Interviewer: How does an antibody grip a surface where greasy strands lie among arginines?

Designer: It has to cover the hydrophobic side chains while offering the charges acids or hydrogen bonds. That is the problem posed by this nickel-type superoxide dismutase maturation protease from Pseudomonadota. The structures and binding effects here, however believable, are computed and not measured.

Interviewer: The target sequence is MLRIFRVQGDSMKPLLDDGDFVLALVIARRARVNRLLVVQHPEYGVIVKRVIGVNADGSCWLGSENASGVDTLKMGQISQEQVLGRVLWRIRR

The starting Fv, numbered sequentially along each chain, is VH: QVQLVESGAEVKKPGSSVKVSCKASGGNFKNLAFSWVRQAPGQGPEWMGGIVVIFDIAKYAPKFQGRVTITADDFAGTVYMELSSLRSEDTAMYYCAKYKYRDDAYFMDVWGKGTTVTVSS VL: QSVLTQPPSVSAAPGQKVTISCSGSSSNIGRNEVSWYQQLPGTAPKLLIYDDDERPSGIPDRFSGSKSGTSATLGITGLQTGDEADYYCGTLDYSGEYYDVFGGGTKLTVL

In silico complex, binder last:
Amino acid sequence: MLRIFRVQGDSMKPLLDDGDFVLALVIARRARVNRLLVVQHPEYGVIVKRVIGVNADGSCWLGSENASGVDTLKMGQISQEQVLGRVLWRIRR
Amino acid sequence: QVQLVESGAEVKKPGSSVKVSCKASGGNFKNLAFSWVRQAPGQGPEWMGGIVVIFDIAKYAPKFQGRVTITADDFAGTVYMELSSLRSEDTAMYYCAKYKYRDDAYFMDVWGKGTTVTVSS
Amino acid sequence: QSVLTQPPSVSAAPGQKVTISCSGSSSNIGRNEVSWYQQLPGTAPKLLIYDDDERPSGIPDRFSGSKSGTSATLGITGLQTGDEADYYCGTLDYSGEYYDVFGGGTKLTVL
Repeated sequence: MLRIFRVQGDSMKPLLDDGDFVLALVIARRARVNRLLVVQHPEYGVIVKRVIGVNADGSCWLGSENASGVDTLKMGQISQEQVLGRVLWRIRR
Repeated sequence: QVQLVESGAEVKKPGSSVKVSCKASGGNFKNLAFSWVRQAPGQGPEWMGGIVVIFDIAKYAPKFQGRVTITADDFAGTVYMELSSLRSEDTAMYYCAKYKYRDDAYFMDVWGKGTTVTVSS
Repeated sequence: QSVLTQPPSVSAAPGQKVTISCSGSSSNIGRNEVSWYQQLPGTAPKLLIYDDDERPSGIPDRFSGSKSGTSATLGITGLQTGDEADYYCGTLDYSGEYYDVFGGGTKLTVL
């Protein structure tokens, strides 16, 4: 299933700007390292981040694309249920 | 199973526009996504753009941004690609292709047979 | 030129094996899965490999795919004259706009 999400925050610059939309594929299996994911975070909302590590239970760790982004320690471990989709296309405003 | 048929071959003059259609049959058209890919003689394929029918959202490759428009008509089950300001370099075979996904992978599983656009002065 | 780089041509005798490379970057092959397409003379491209190494139904197991870092490889064993075709890699590129890109293609000649 394909979905559209609005990017929040500056952590994906210069790859994605705040307010950009992404076309994403809803995924049913654990994330892969280096993929860009759309994630529902309880503190930061709907965000786009790169997978930097995947645990055996399917939870993962996310990284920023720039220094101003939220770091991995602040985000904590991300469960599979928080993953909304895998990024395909960028849709500019 | 989805089948794709592009409209017939076209001969165009430089500076004009061409609009190619791709009729999809089988499956649920509204739930499909398509790409347009061209291939000049002796060259590899170039992705021109794509469309997700249900969202009516098109994406274009930077090379074609501003000259290409991709649209869909859900009633007709047809995707269109219009390329403007034609040049001789636009002479190519034009294909439509359907996207499919499996798990988290996204790829073009069905291609039309293609249609030729010839631009000559 | 193409974002993804392939050798222009490869050749081998019937029954032998070849590999076809596809070189990209951390913004495409490094992040996203690679597909391979076969284009027989005078025909449309046909999906040969998806998700780096998966074969669609009907593709024989003498066709294989692999990926390491920012490069992908198509392997073809037991070459047949009917394998003479152009082969293209494809993936998503995230270096600017997020969209699909193809390699320039590799012409396989079976001698």

What happens with heavy-chain Y99K and light-chain D51L?

Designer: The mutant is a far poorer predicted binder, with no reliable pose. In the template, our running best, the tyrosine touches target W89 and the aspartate pairs with target R32. Adding positive charge while removing an acid probably suits this basic surface badly.

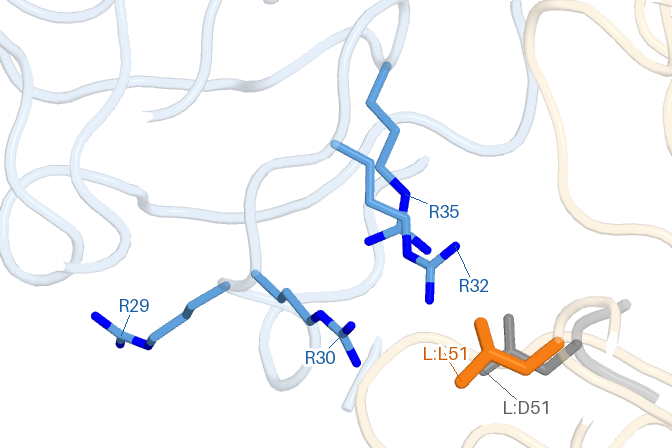
Light-chain D51L near target R32 and R35, with old side chains gray, new ones orange and target residues blue. Each close-up shows one of several predicted models, with close polar atoms joined by dashes; the text goes by what most predictions agree on, which may be fewer bonds.

Interviewer: And heavy-chain K59L and Y99F with light-chain N32I?

Designer: Predicted binding is much weaker, and the placement is uncertain. The lysine hydrogen-bonds to target R90's backbone and the asparagine to target R86; neither replacement side chain can do that.

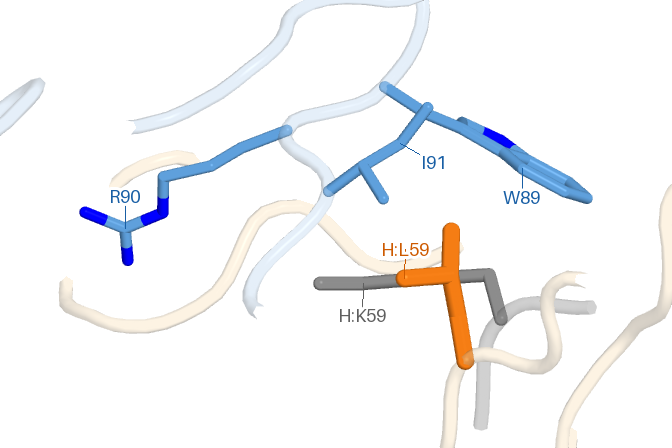
Heavy-chain K59L beside target W89, R90 and I91.

Interviewer: What about heavy-chain Y106T with light-chain L92R and Y98N?

Designer: It comes out far behind in the prediction, without a dependable pose. The first two positions cover target L88, while light-chain Y98 spans target L15, L16, L36, V87, W89 and R90. Polar replacements plausibly strip away that cover.

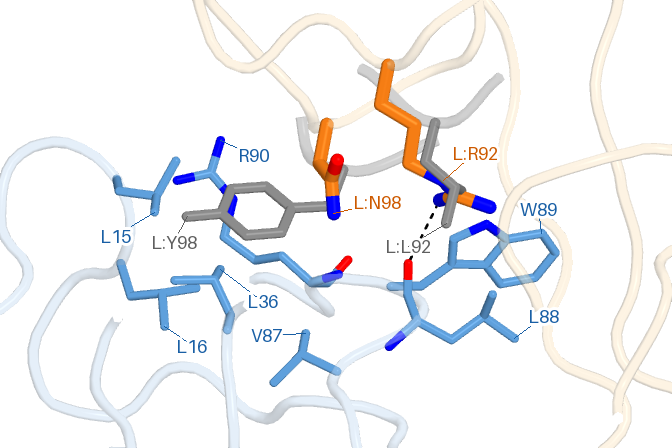
Light-chain Y98N and L92R around target L36, L88 and W89.

Interviewer: Heavy-chain V52F and D104Y, with light-chain E33D?

Designer: These are expected to reduce affinity. The phenylalanine and the shorter acid keep their predecessors' partners, but the tyrosine gives up salt bridges to target R32 and R35. Heavy-chain W47 and Y99 also leave target W89, so the cost may be spread around.

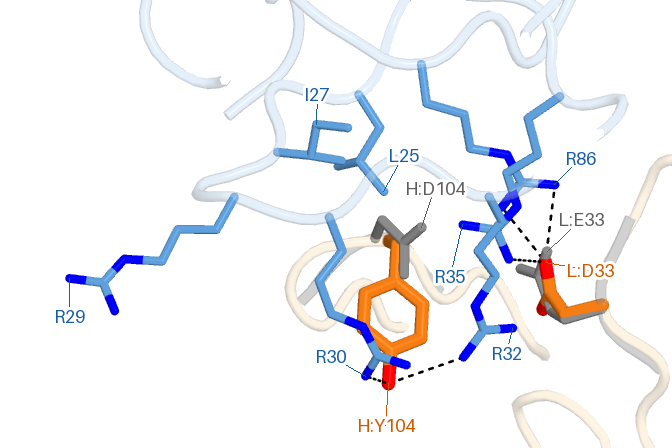
Heavy-chain D104Y and light-chain E33D near target R32, R35 and R86.

Interviewer: How do heavy-chain Y101S and Y106Q fare with light-chain L92I?

Designer: The mutant is expected to be a much weaker binder. No trustworthy pose emerges, but the original residues rest on target L25 and L88, which probably prefer aromatic rings to serine and glutamine.

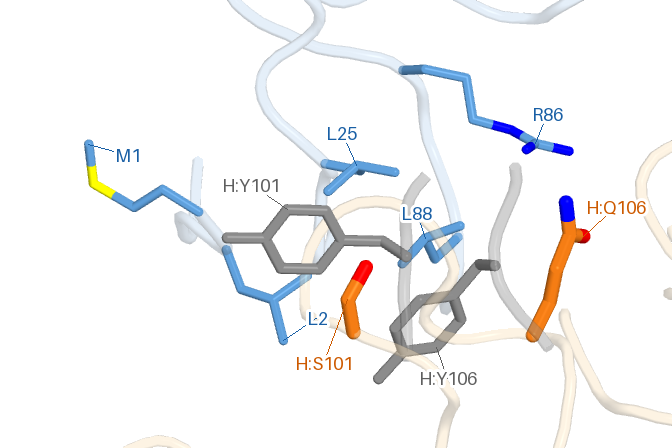
Heavy-chain Y106Q and Y101S, laid onto the template's pose, near target L25 and L88.

Interviewer: And heavy-chain D104S with light-chain G30R?

Designer: Predicted binding is essentially unchanged, so the template stays. Serine loses the salt bridges but keeps the backbone hydrogen bonds to target R35 and R86, and adds a bond to R35. The arginine touches target N34 but approaches the like charge of target R50. Gains and losses may cancel.

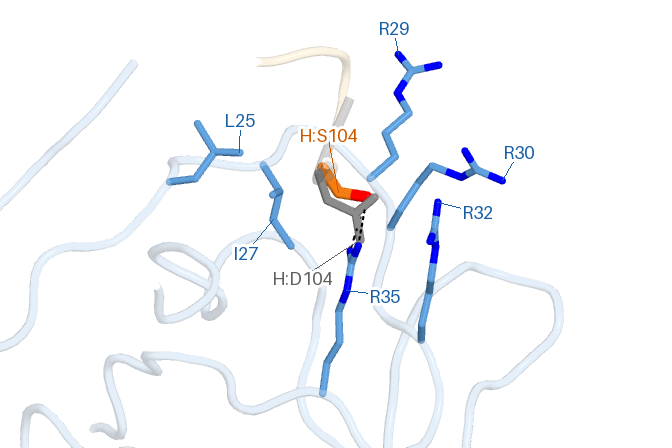
Heavy-chain D104S among target I27, R32 and R35.

Interviewer: Heavy-chain F55I with light-chain L92R?

Designer: This is a far poorer predicted binder, with no convincing pose. The ring that lies across target L2, R3, I4 and L23 is gone, and a charge replaces the leucine against target L88. Either could be costly.

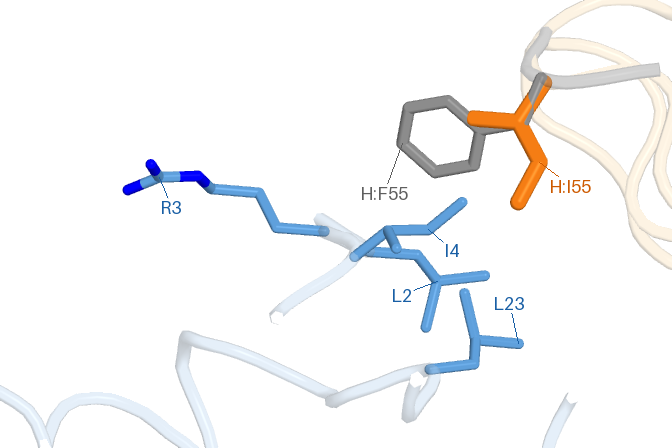
Heavy-chain F55I by target L2, R3, I4 and L23.

Interviewer: What of heavy-chain Y106I with light-chain R31Y and Y94V?

Designer: It comes out behind in the prediction. Isoleucine still reaches target L88, and the new tyrosine trades a salt bridge with target E65 for a hydrogen bond to target L36's backbone. Valine loses the packing on target L36 and V87 and the bond to V87's backbone, perhaps the main cost.

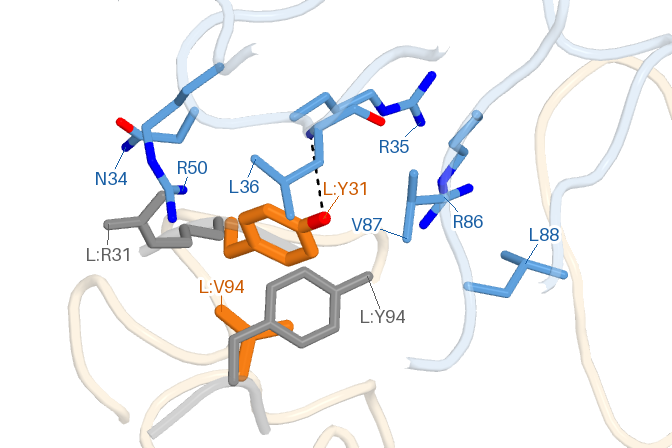
Light-chain R31Y and Y94V near target R35, L36 and V87.

Interviewer: Heavy-chain Y106T with light-chain D51N and Y98E?

Designer: Predicted binding is weaker. Threonine stays on target L88, but asparagine only grazes target R32. Glutamate forms a salt bridge with target R90 while abandoning target L15, L16, L36 and V87. Heavy-chain contacts with target W89 also thin out, and the new charge pair apparently cannot compensate.

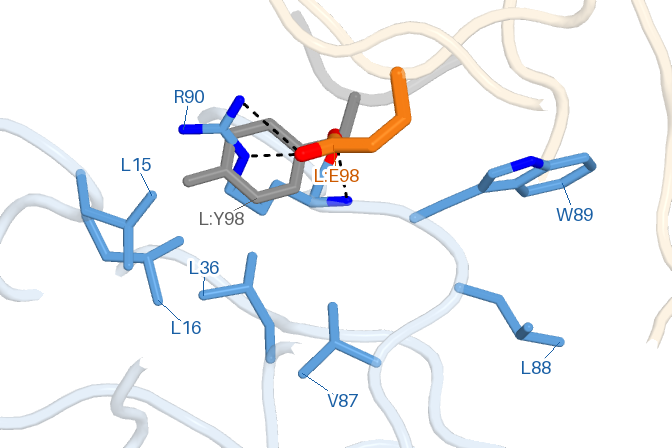
Light-chain Y98E near target L15, W89 and R90.

Interviewer: And heavy-chain F55L and K59R?

Designer: The pair is expected to reduce affinity. Arginine keeps the bond to target R90's backbone and reaches target I91. Leucine holds target L2 and I4 but loses R3 and L23, suggesting that this patch favors a broad ring.

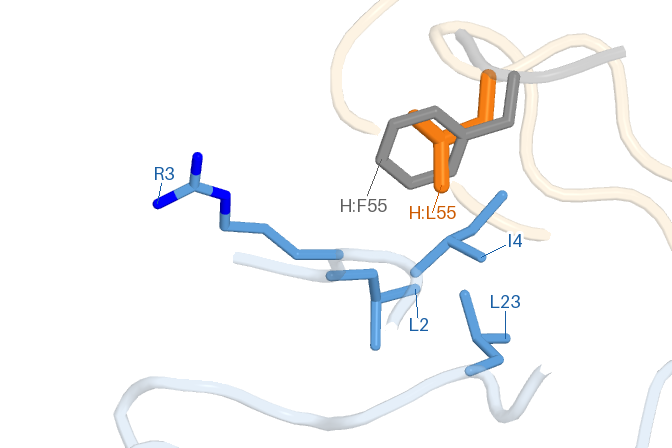
Heavy-chain F55L against target L2, R3, I4 and L23.

Interviewer: Heavy-chain Y101R with light-chain L92I and Y94Q?

Designer: It falls far behind in the prediction, its docking unresolved. The tyrosines covering target L25, L36 and V87 both turn more polar, and the arginine may be repelled by the basic surface.

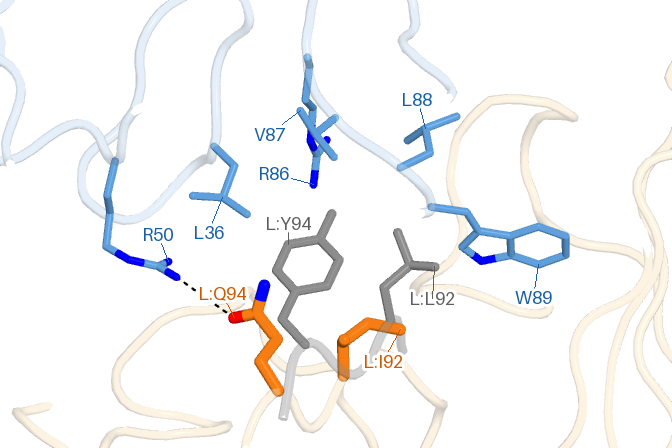
Light-chain Y94Q and L92I by target L36, V87 and L88.

Interviewer: What about heavy-chain V52S and D104S with light-chain Y98W?

Designer: Predicted binding is much weaker, with no pose to trust. D104S was tolerated earlier, so suspicion falls on losing valine's contact with target L2, L23 and W89, or on fitting a larger ring where the tyrosine sits.

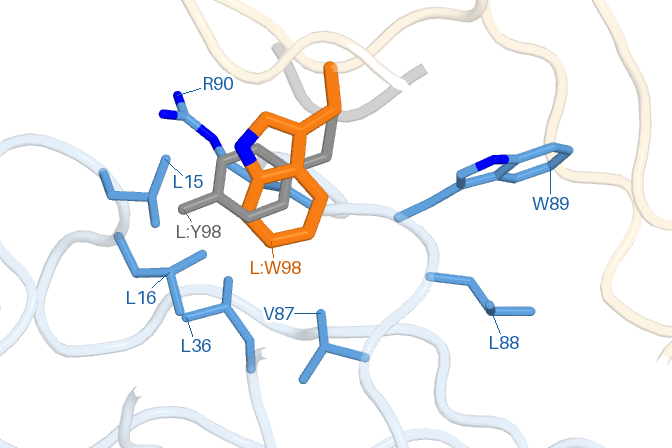
Light-chain Y98W among target L15, L36 and W89.

Interviewer: Heavy-chain F55Q and Y101I with light-chain N32Q?

Designer: This is expected to be a far weaker binder, and its placement is unclear. Rings leave target L2, I4, L23 and L25, while the longer amide might disturb the hydrogen bond to target R86.

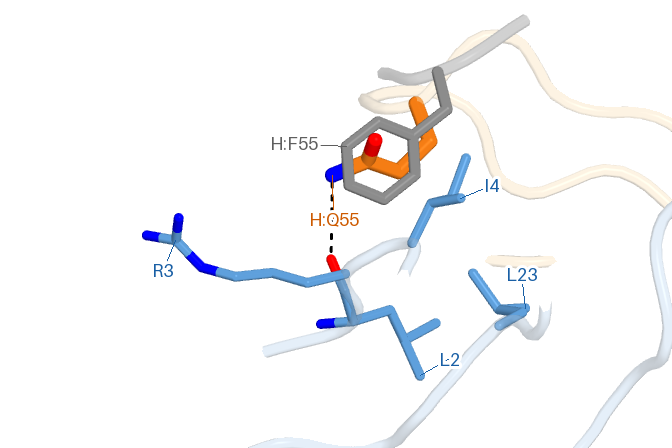
Heavy-chain F55Q near target L2, I4 and L23.

Interviewer: And light-chain D51Y, Y94I and Y98R?

Designer: They are expected to reduce affinity sharply, and no credible pose results. They remove the acid facing target R32 and the tyrosines bonded to the backbone of target V87 and L15. The arginine could also repel target R90.

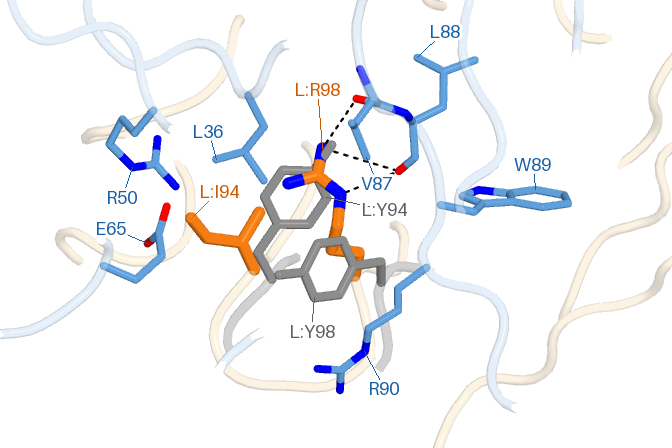
Light-chain Y98R and Y94I near target L36, V87 and R90.

Interviewer: How about heavy-chain A33M and F55Y?

Designer: The mutant is a better predicted binder and becomes the template. Alanine hardly reaches target L2, whereas methionine nestles against target L2, L23 and W89. Tyrosine lets go of L23 but keeps a ring on target L2, R3 and I4, adding a hydrogen bond to L2's backbone. Fuller packing and the new bond may both contribute.

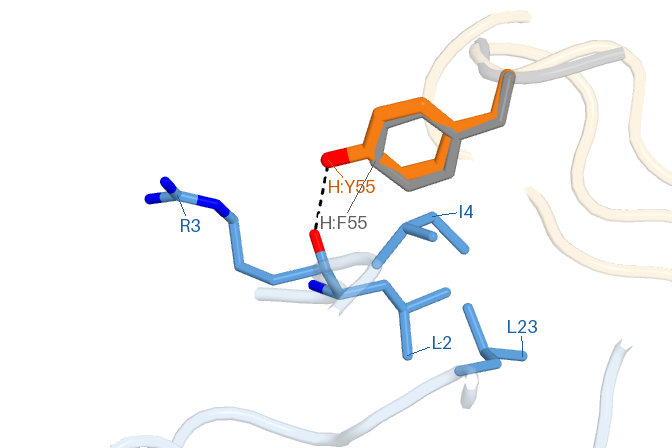
Heavy-chain F55Y beside target L2, R3, I4 and L23.

Interviewer: On that template, light-chain E33Y and L92F?

Designer: The mutant comes out far behind in the prediction. Tyrosine gains packing and backbone bonds but forfeits salt bridges to target R35 and R86. Phenylalanine makes no lasting target contact where leucine met target L88, so extra bulk need not mean extra grip.

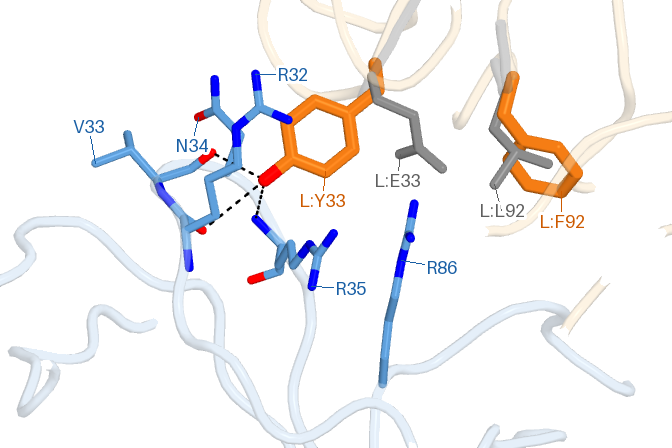
Light-chain E33Y and L92F near target R32, R35 and R86, with the old binder laid onto the new pose.

Interviewer: And heavy-chain I57V with light-chain R31Y and Y98S?

Designer: Together they are expected to enhance affinity, and all are carried forward. Valine keeps target I91 but loses I4. Tyrosine removes a positive charge near target R50, packs against target L36, R50 and E65, and hydrogen-bonds to E65 in place of a salt bridge. Serine surrenders much hydrophobic contact but bonds to target R90's backbone, and light-chain E97 gains a salt bridge with R90. Relieved repulsion may help, though R31Y also appeared in a mutant that fell behind, and no edit is isolated.

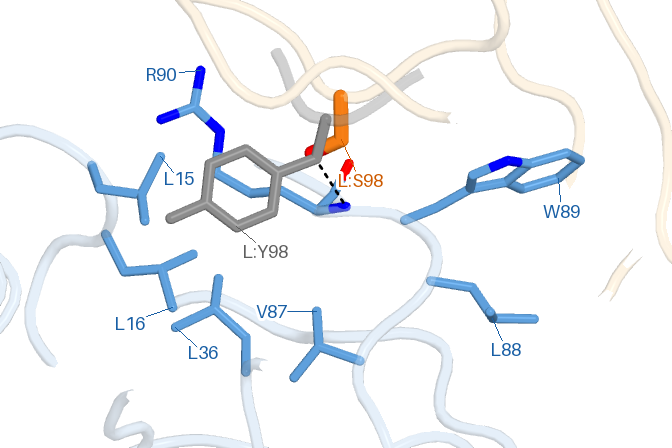
Light-chain Y98S near target W89 and R90.

Interviewer: Which design is best overall?

Designer: That one, combining heavy-chain A33M, F55Y and I57V with light-chain R31Y and Y98S. It is a better predicted binder than the start, with a moderately confident interface. Its sequence is VH: QVQLVESGAEVKKPGSSVKVSCKASGGNFKNLMFSWVRQAPGQGPEWMGGIVVIYDVAKYAPKFQGRVTITADDFAGTVYMELSSLRSEDTAMYYCAKYKYRDDAYFMDVWGKGTTVTVSS VL: QSVLTQPPSVSAAPGQKVTISCSGSSSNIGYNEVSWYQQLPGTAPKLLIYDDDERPSGIPDRFSGSKSGTSATLGITGLQTGDEADYYCGTLDYSGESYDVFGGGTKLTVL

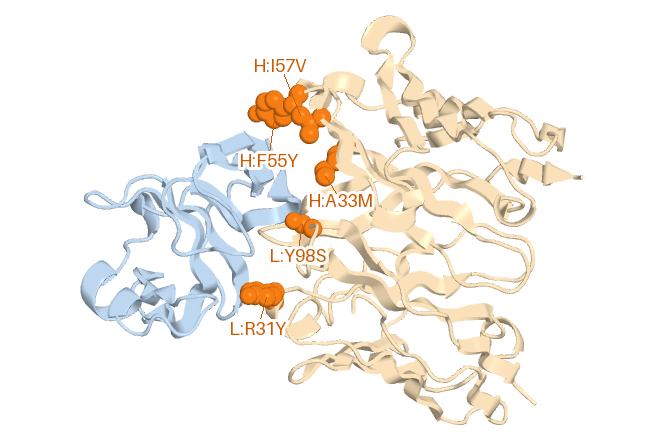
The final complex, with the target pale blue, the binder pale orange and the changed side chains as orange spheres.

Interviewer: So what does this target want?

Designer: The predictions favor hydrophobic cover over target L2, L23 and W89 from heavy-chain M33 and V52, with a ring at heavy-chain 55. They favor heavy-chain Y101 on target L25, heavy-chain Y106 and light-chain L92 on target L88, and light-chain Y94 by target L36 and V87. Acids at light-chain 33, 51 and 97 meet the target's arginines, as does heavy-chain D104, where serine can also serve. Heavy-chain K59 and light-chain S98 bond to target R90's backbone, and neutral light-chain Y31 suits the spot by target R50.

The predictions argue against shrinking the rings at heavy-chain 55, 101 and 106 or light-chain 94, replacing light-chain L92, removing the light-chain acids, or putting positive charge against the hydrophobic strands. Because every mutant combines edits, these preferences remain inferences.